# Nanobody substitutions against a beetle acyl-CoA-binding protein

The target was acyl-CoA-binding protein homolog isoform X1 from *Onthophagus taurus*.

Target sequence: MEQVRKSYIYKFQEACDRAKKFIKRPPDNELLELYSYYKQAVVGDVNIPKPNDPKGKAKWEAWNSRKGILQPLAKEKYVQIVHNLAPKYEK

Starting nanobody, numbered sequentially: QVQLQESGGGLVQAGGSLRLSCAASGSTFSSNNFGWYRQAPGKEREFVATINVASGTLYADSVKGRFTISRDNAKNTVYLQMNSLKPEDTAVYYCAVSDWPLGLLLDDPDYWGQGTQVTVSS

Predicted structure:
């Protein structure tokens, strides 16, 4: 329990640290996918009302599409996506 | 919790230069990405520049080649050097930071400074 929890917490934190070093802007669909899993991983299910502005709506819709995914699985998905995207955007 | 304080704004003639500073406190500065945003009267806030933990930078097209973002981890300070200023650059400039590293690219910063006014006269 505790050991398994700490293992995926380290992987998630490493992915967050790696994303900090992106030097190219991913397109919106990739950013929104990362955003959605990040919010699901850190917060859980969407907990705010849908915003009225277009950018806020897109973020909310992406996050809401992950509703029901448990936080450990959302962290694992975020890790996988960062791993796949980082070679394109960190150089 | 991060606190951000901008300084260095003022009135400047078109073609002139200003250097904005953003002092950060309350968290580990070297582990955060930082950005500058601006808001002109009657307009929405817009992205200006970001600097990541490895000093990699991104700029809005409207300022590329004229503005330079930099950081000094020893002083916990982020800078925006603004050259070749135009009246269109007139705005309140805000320093920002986000818990999610890419949040600045989605206009989703978690913490803002109070802003510093930049006025460029023709």
């Amino acid at each position: 329990m505790e050991q398994v929890r700490k293992s995926y917490i380290y992987k998630f934190q490493e992915a967050c640290d790696r994303a900090k070093k992106f030097i190219k802007r991913p397109p919106d669909n990739e950013l929104l996918e990362l955003y959605s899993y990040y919010k699901q991983a850190v917060v859980g299910d969407v907990n705010i009302p849908k915003p009225n502005d277009p950018k806020g709506k897109a973020k909310w819709e992406a996050w809401n599409s992950r509703k029901g995914i448990l936080q450990p699985l959302a962290k694992e998905k975020y890790v996988q996506i960062v791993h796949n995207l980082a070679p394109k955007y960190e150089k | 919790q991060v606190q951000l304080q901008e300084s260095g704004g003022g009135l400047v003639q078109a073609g002139g230069s200003l250097r904005l500073s953003c002092a950060a406190s309350g968290s580990t500065f070297s582990s955060n990405n930082f950005g500058w945003y601006r808001q002109a009267p009657g307009k929405e806030r817009e992205f200006v520049a970001t600097i990541n933990v490895a000093s990699g930078t991104l700029y809005a097209d409207s300022v590329k080649g004229r503005f330079t973002i930099s950081r000094d981890n020893a002083k916990n300070t982020v800078y925006l050097q603004m050259n070749s200023l135009k009246p269109e650059d007139t705005a309140v400039y805000y320093c920002a930071v986000s818990d999610w590293p890419l949040g600045l690219l989605l206009d989703d910063p978690d913490y803002w400074g109070q802003g510093t006014q930049v006025t460029v006269s023709s």

All structures and binding effects were computed, not measured.

## N33G, G56R, L58A

Binder N33 (CDR1) hydrogen-bonded to the target's K20 backbone. In CDR2, G56 grazed target I23, and L58 lay against I23 and K24. Checked in silico, the variant looked like a major downgrade. No reliable pose emerged to explain why.

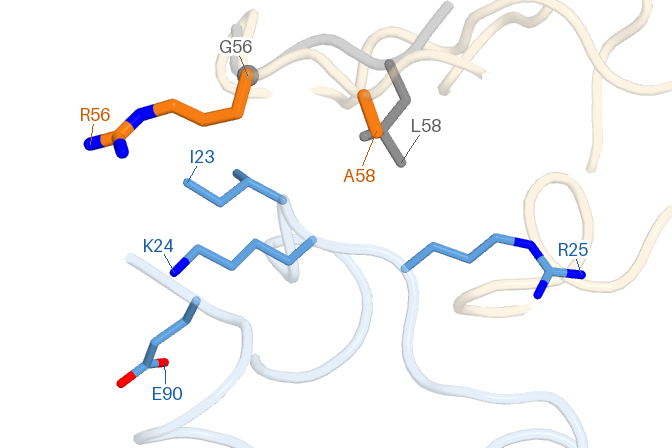
L58A and G56R near target I23, K24 and R25, with old side chains gray, new ones orange and target residues blue. Throughout, dashed lines are the polar contacts of just the one model drawn; the text goes by what most predictions agree on, which may be fewer bonds.

## L58I, L105K, D107S

Besides L58, this changed two CDR3 residues: L105, which contacted target R25 and L31, and D107, salt-bridged to target K55. Compared with the starting design, the substitutions produced looser predicted binding. The pose was uncertain, though a lysine beside R25 could have been repelled.

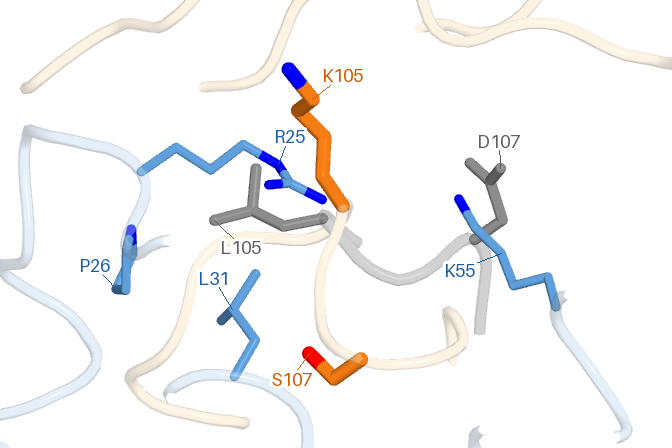
L105K and D107S, overlaid on the earlier pose, near target R25, L31 and K55.

## D99G, L106H

In CDR3, D99 brushed target Y38, while L106 rested on target L31, Y35 and K59. Given these substitutions, the binder was expected to bind much worse. It could not be placed reliably; histidine may have been too polar for that largely hydrophobic patch.

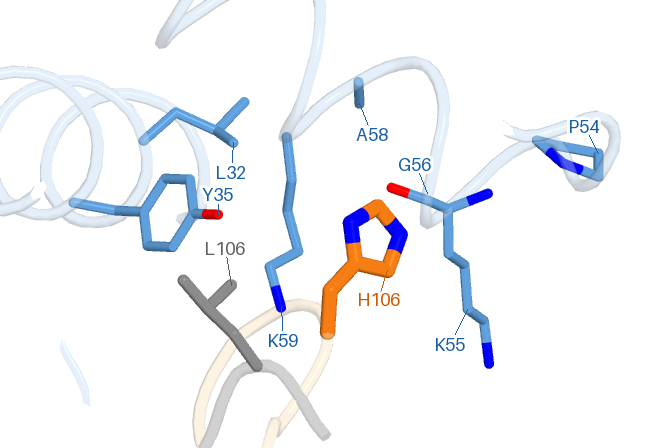
L106H near target L32, Y35 and K59.

## A54E, D107G

Binder A54 (CDR2) had no stable contact, and D107 paired with target K55. The variant showed greatly improved predicted binding and became the current lead.

E54 lay along target K21 and formed a salt bridge with it, while G107 only grazed K55. Binder W100 gained target L31 and L106 gained L32, although N52, V53 and L105 shed some packing. The new charge pair probably helped, and glycine may have let CDR3 settle, but neither substitution was tested alone.

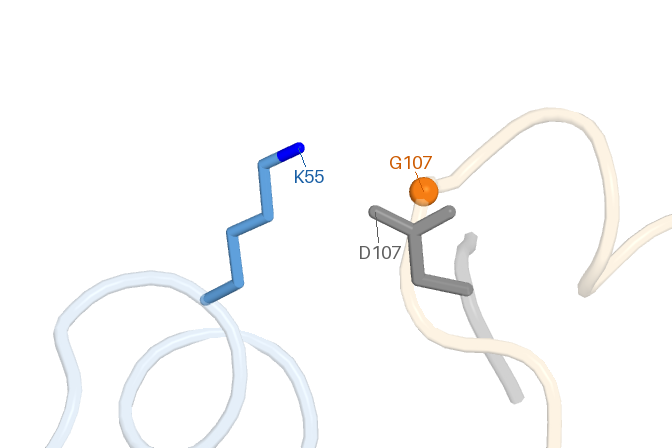
D107G near target K55.

## L58F, L102F, L106W

These binder leucines covered target I23 and K24 (L58), A19, F22 and L31 (L102), and L31, L32, Y35 and K59 (L106). In silico, the variant looked like a steep downgrade from the current lead.

F102 added target L34 and W106 added K55, but F58 lost K24 and scarcely reached I23. The rings may have fitted poorly despite their extra CDR3 contacts.

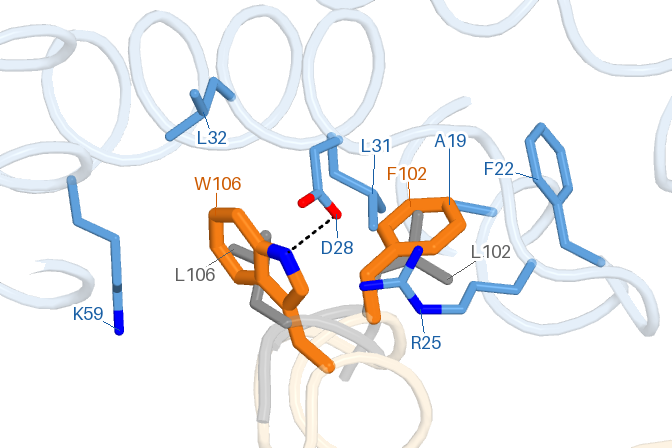
L106W and L102F near target A19, F22, L31, L32 and K59.

## E54A, G56N, G107D

Binder E54 paired with target K21, while G56 and G107 skimmed target I23 and K55. Against the current lead, these substitutions produced far looser modelled binding.

N56 settled against I23, but A54 lost K21, and D107 did not recover its K55 salt bridge. Undoing both earlier substitutions was the likely cause.

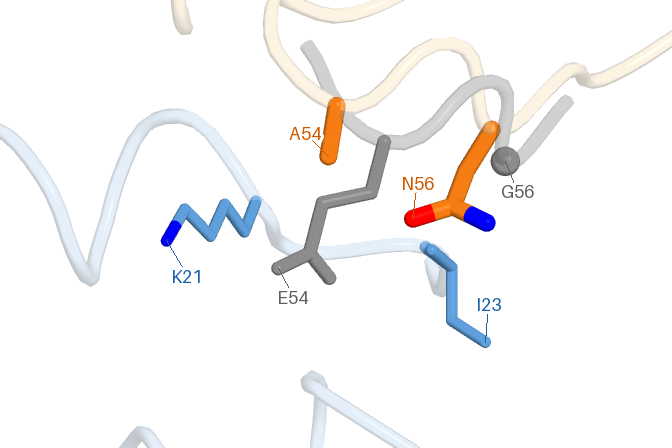
E54A and G56N near target K21 and I23.

## N52V, D99L, G107N

Binder N52 (CDR2) hydrogen-bonded to the backbone of target K21 and F22; D99 and G107 made only glancing contacts. With these changes, the binder was predicted to bind much worse. No dependable pose resulted, but valine's side chain cannot hydrogen-bond, which may have mattered.

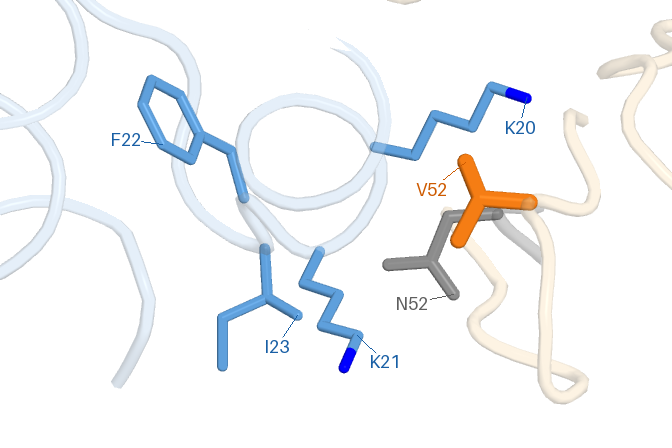
N52V near target K20, K21 and F22.

## N33Q, E54Y

Binder N33 held the target's K20 backbone, and E54 paired with K21. The variant showed sharply reduced predicted binding. Its pose was unresolved, though losing the charge opposite K21 plausibly contributed.

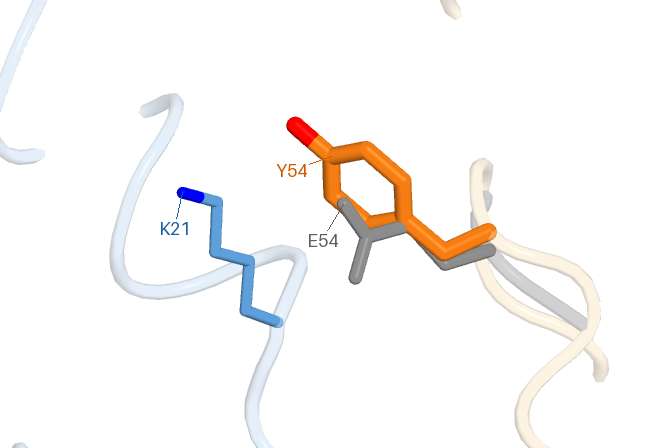
E54Y near target K21.

## S31R, L102I

The backbone of binder S31 (CDR1) hydrogen-bonded to target K20, and L102 sat among target A19, F22 and L31. Checked computationally, the pair looked like a large step down.

R31 made no lasting contact, and binder N33 also let go of K20. I102 touched L31 and L34 but lost A19 and F22. Arginine may have been unwelcome near the lysines, and isoleucine's earlier branching may have spoiled the fit.

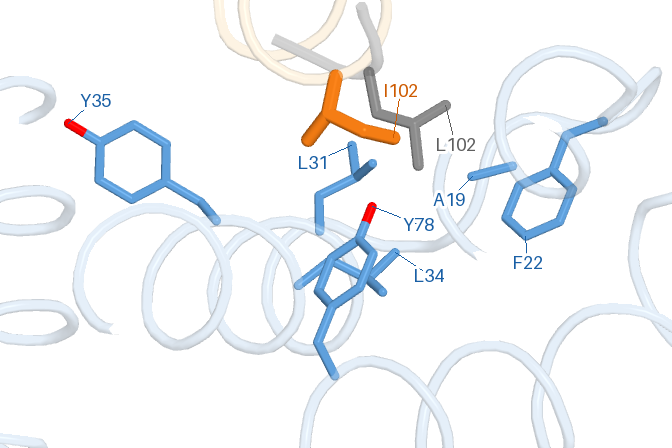
L102I near target A19, F22, L31 and L34.

## E54A, D99R

Binder E54 bridged to target K21, and D99 brushed Y38. Relative to the current lead, the substitutions produced looser predicted binding.

R99 still only brushed Y38, A54 lost K21, and binder W100 lost target L31. Since G107 was retained, this suggested that E54 mattered in its own right, although D99R could also have contributed.

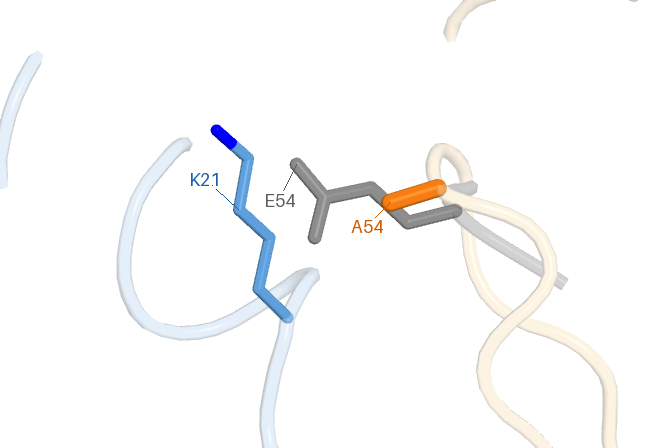
E54A near target K21.

## N52Y, L58N, L102E

Binder N52 bonded to the target's K21 and F22 backbone, L58 covered I23 and K24, and L102 met A19, F22 and L31. So altered, the binder was expected to bind far worse.

It adopted a different pose, with Y52 grazing K20, N58 disengaged and E102 against A19 and K20. Placing a charge in a hydrophobic site while removing backbone hydrogen bonds probably undermined the original arrangement.

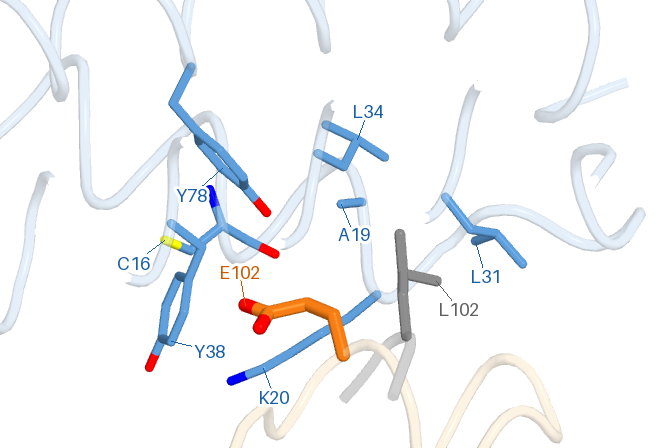
L102E near target A19, K20 and L31.

## E54A, P101F, D108N

Binder E54 paired with target K21. In CDR3, P101 leaned on target K20, and D108 salt-bridged to K59 while lying near the like-charged target D53. The variant showed greatly reduced modelled binding.

F101 still touched K20, but binder S31 and N33 lost it. A54 was disengaged, and N108 kept only a hydrogen bond to K59. The lost salt bridges and disturbed CDR1 were plausible causes.

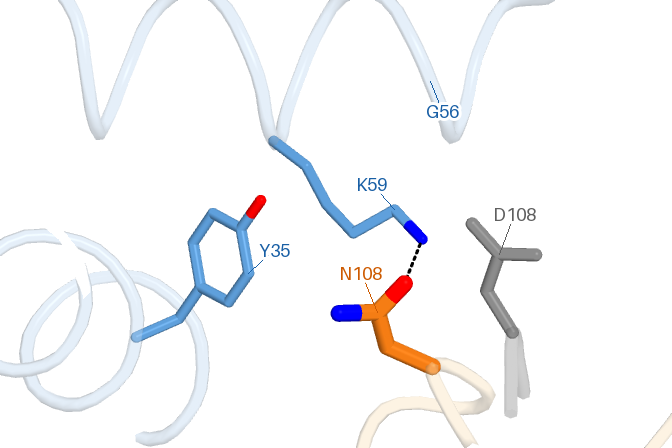
D108N near target Y35 and K59.

## N33D, G107R, D108E

Binder N33 engaged target K20, G107 skimmed K55, and D108 paired with K59. In silico, this looked like a severe downgrade.

The pose changed: D33 and R107 had no stable partners, and E108 paired with target R25 instead. Keeping the charge at 108 did not preserve the original pairing, perhaps because of glutamate's length or the neighboring arginine.

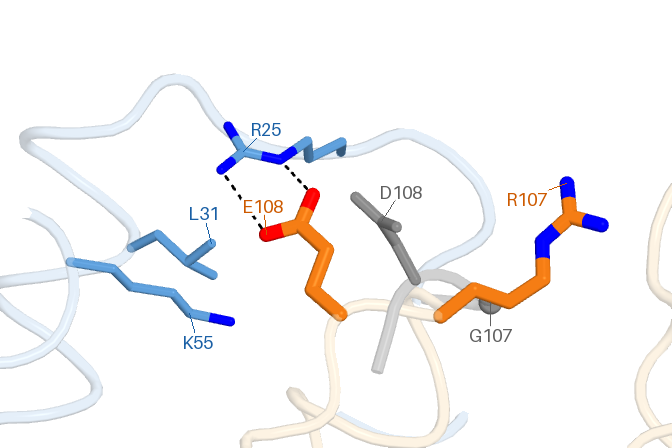
D108E and G107R near target R25, L31 and K55, with the old binder overlaid on the new pose.

## S31E, N33S, L106K

Binder S31 and N33 hydrogen-bonded to target K20, while L106 covered L31, L32, Y35 and K59. Compared with the current lead, the substitutions produced much looser computed binding.

The pose shifted. E31 grazed K20, S33 disengaged and K106 merely brushed R25. Binder L58 lost its contacts, and W100 lost its hydrogen bond to target Y78. Lysine likely suited the hydrophobic patch poorly.

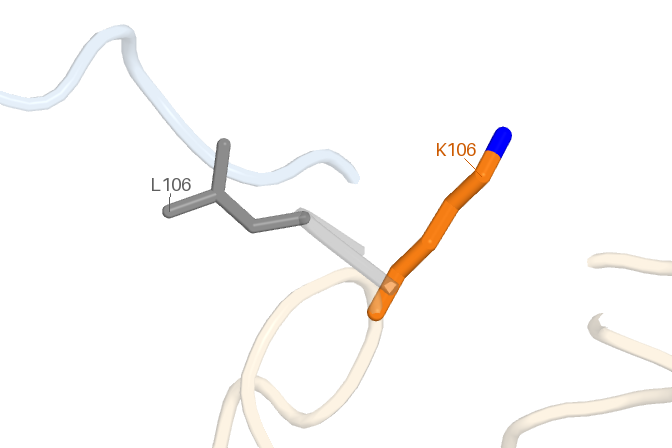
L106K, with the old binder overlaid on the new pose and no target residue close enough to draw.

## S31T, E54G

Binder S31 bonded through its backbone to target K20, and E54 paired with K21. Given this pair, the binder was predicted to bind much worse.

T31 kept the hydrogen bond, and binder N52, L58 and L105 gained packing, but G54 lost K21. The missing salt bridge again seemed the likeliest explanation.

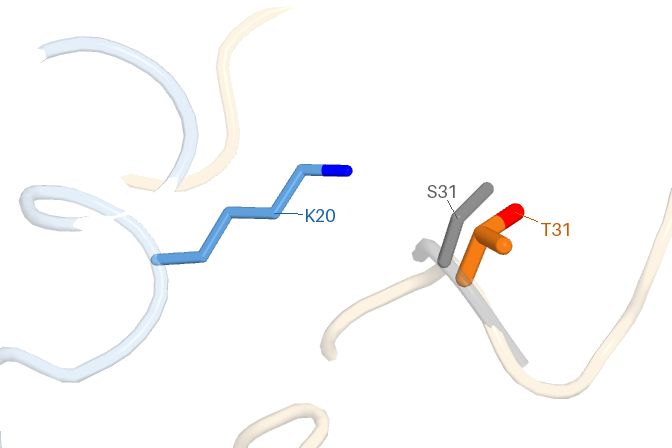
S31T near target K20.

## N33E, S55G, W100T

Binder N33 touched and hydrogen-bonded to target K20, while S55 (CDR2) had no stable contact. W100 spread over target L31, L34, Y35 and Y38 and hydrogen-bonded to Y78. The variant showed improved predicted binding and became the current lead.

E33 touched K20 without the hydrogen bond, G55 remained uninvolved, and T100 retained only Y35 and Y38. Binder N52 gained packing with target K21, L58 with R25, and P101 with C16. The smaller threonine may have allowed closer seating, but no substitution was isolated.

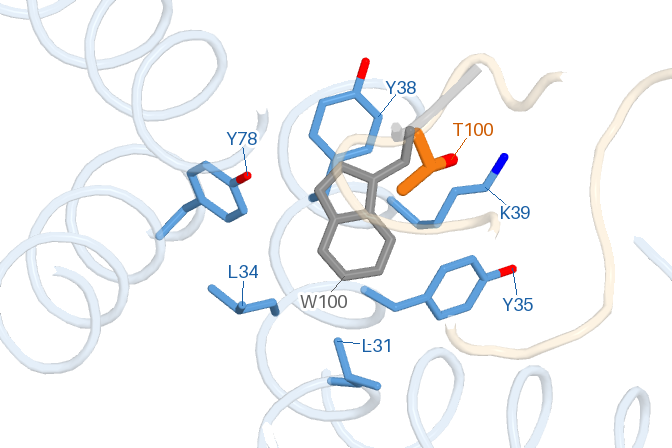
W100T near target L34, Y35, Y38 and Y78.

## S31G, E33L, L102P

Binder S31 and E33 contacted target K20, and L102 met A19, F22 and L31. Checked in silico against the current lead, the variant looked like a major downgrade.

G31 and L33 maintained their K20 contacts. P102 touched L31, L34 and Y35 but lost A19 and F22, while binder P101 traded target C16 and Y38 for A19. Proline may have reshaped CDR3, and losing the acid near K20 may also have hurt.

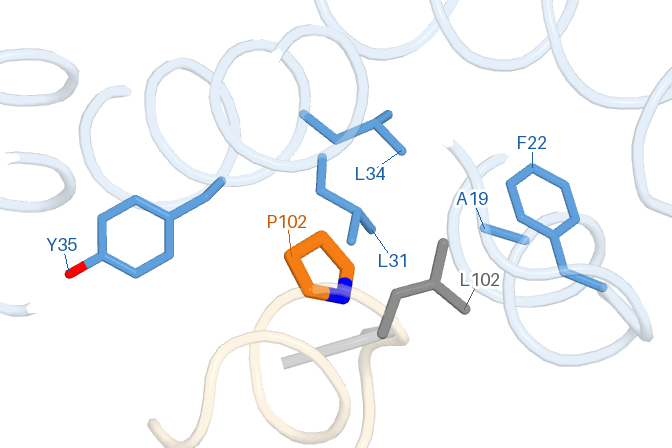
L102P near target A19, F22, L31, L34 and Y35.

## Final design and target preferences

The best design carried N33E, A54E, S55G, W100T and D107G. It had a confidently modelled interface and far better predicted binding than the start.

Final sequence: QVQLQESGGGLVQAGGSLRLSCAASGSTFSSNEFGWYRQAPGKEREFVATINVEGGTLYADSVKGRFTISRDNAKNTVYLQMNSLKPEDTAVYYCAVSDTPLGLLLGDPDYWGQGTQVTVSS

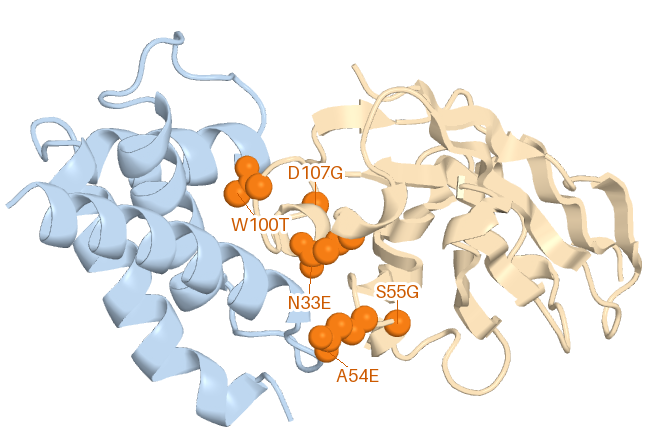
The final complex, with the target pale blue, the binder pale orange and changed side chains as orange spheres.

The predictions favored acidic binder residues opposite the target's lysines: E54 against K21 and D108 against K59. Every variant that removed E54 lost ground. An acid opposite K55 was dispensable, and glycine served at 107. Along the target's K20–F22 stretch, the favored design kept hydrogen bonds from the S31 backbone and N52, with E33 touching K20.

Leucines carried the hydrophobic contacts: binder L58 on target I23–R25, L102 on A19, F22 and L31, L105 on R25 and L31, and L106 on L31, L32 and Y35. Compact T100 and P101 sufficed beside target Y38.

The models disfavored variants that replaced these leucines with aromatic, polar, charged or differently shaped residues, or that added positive charge near this basic surface. Extra contacts alone did not ensure better predicted binding. Because substitutions always came in groups, each positional preference remained an inference.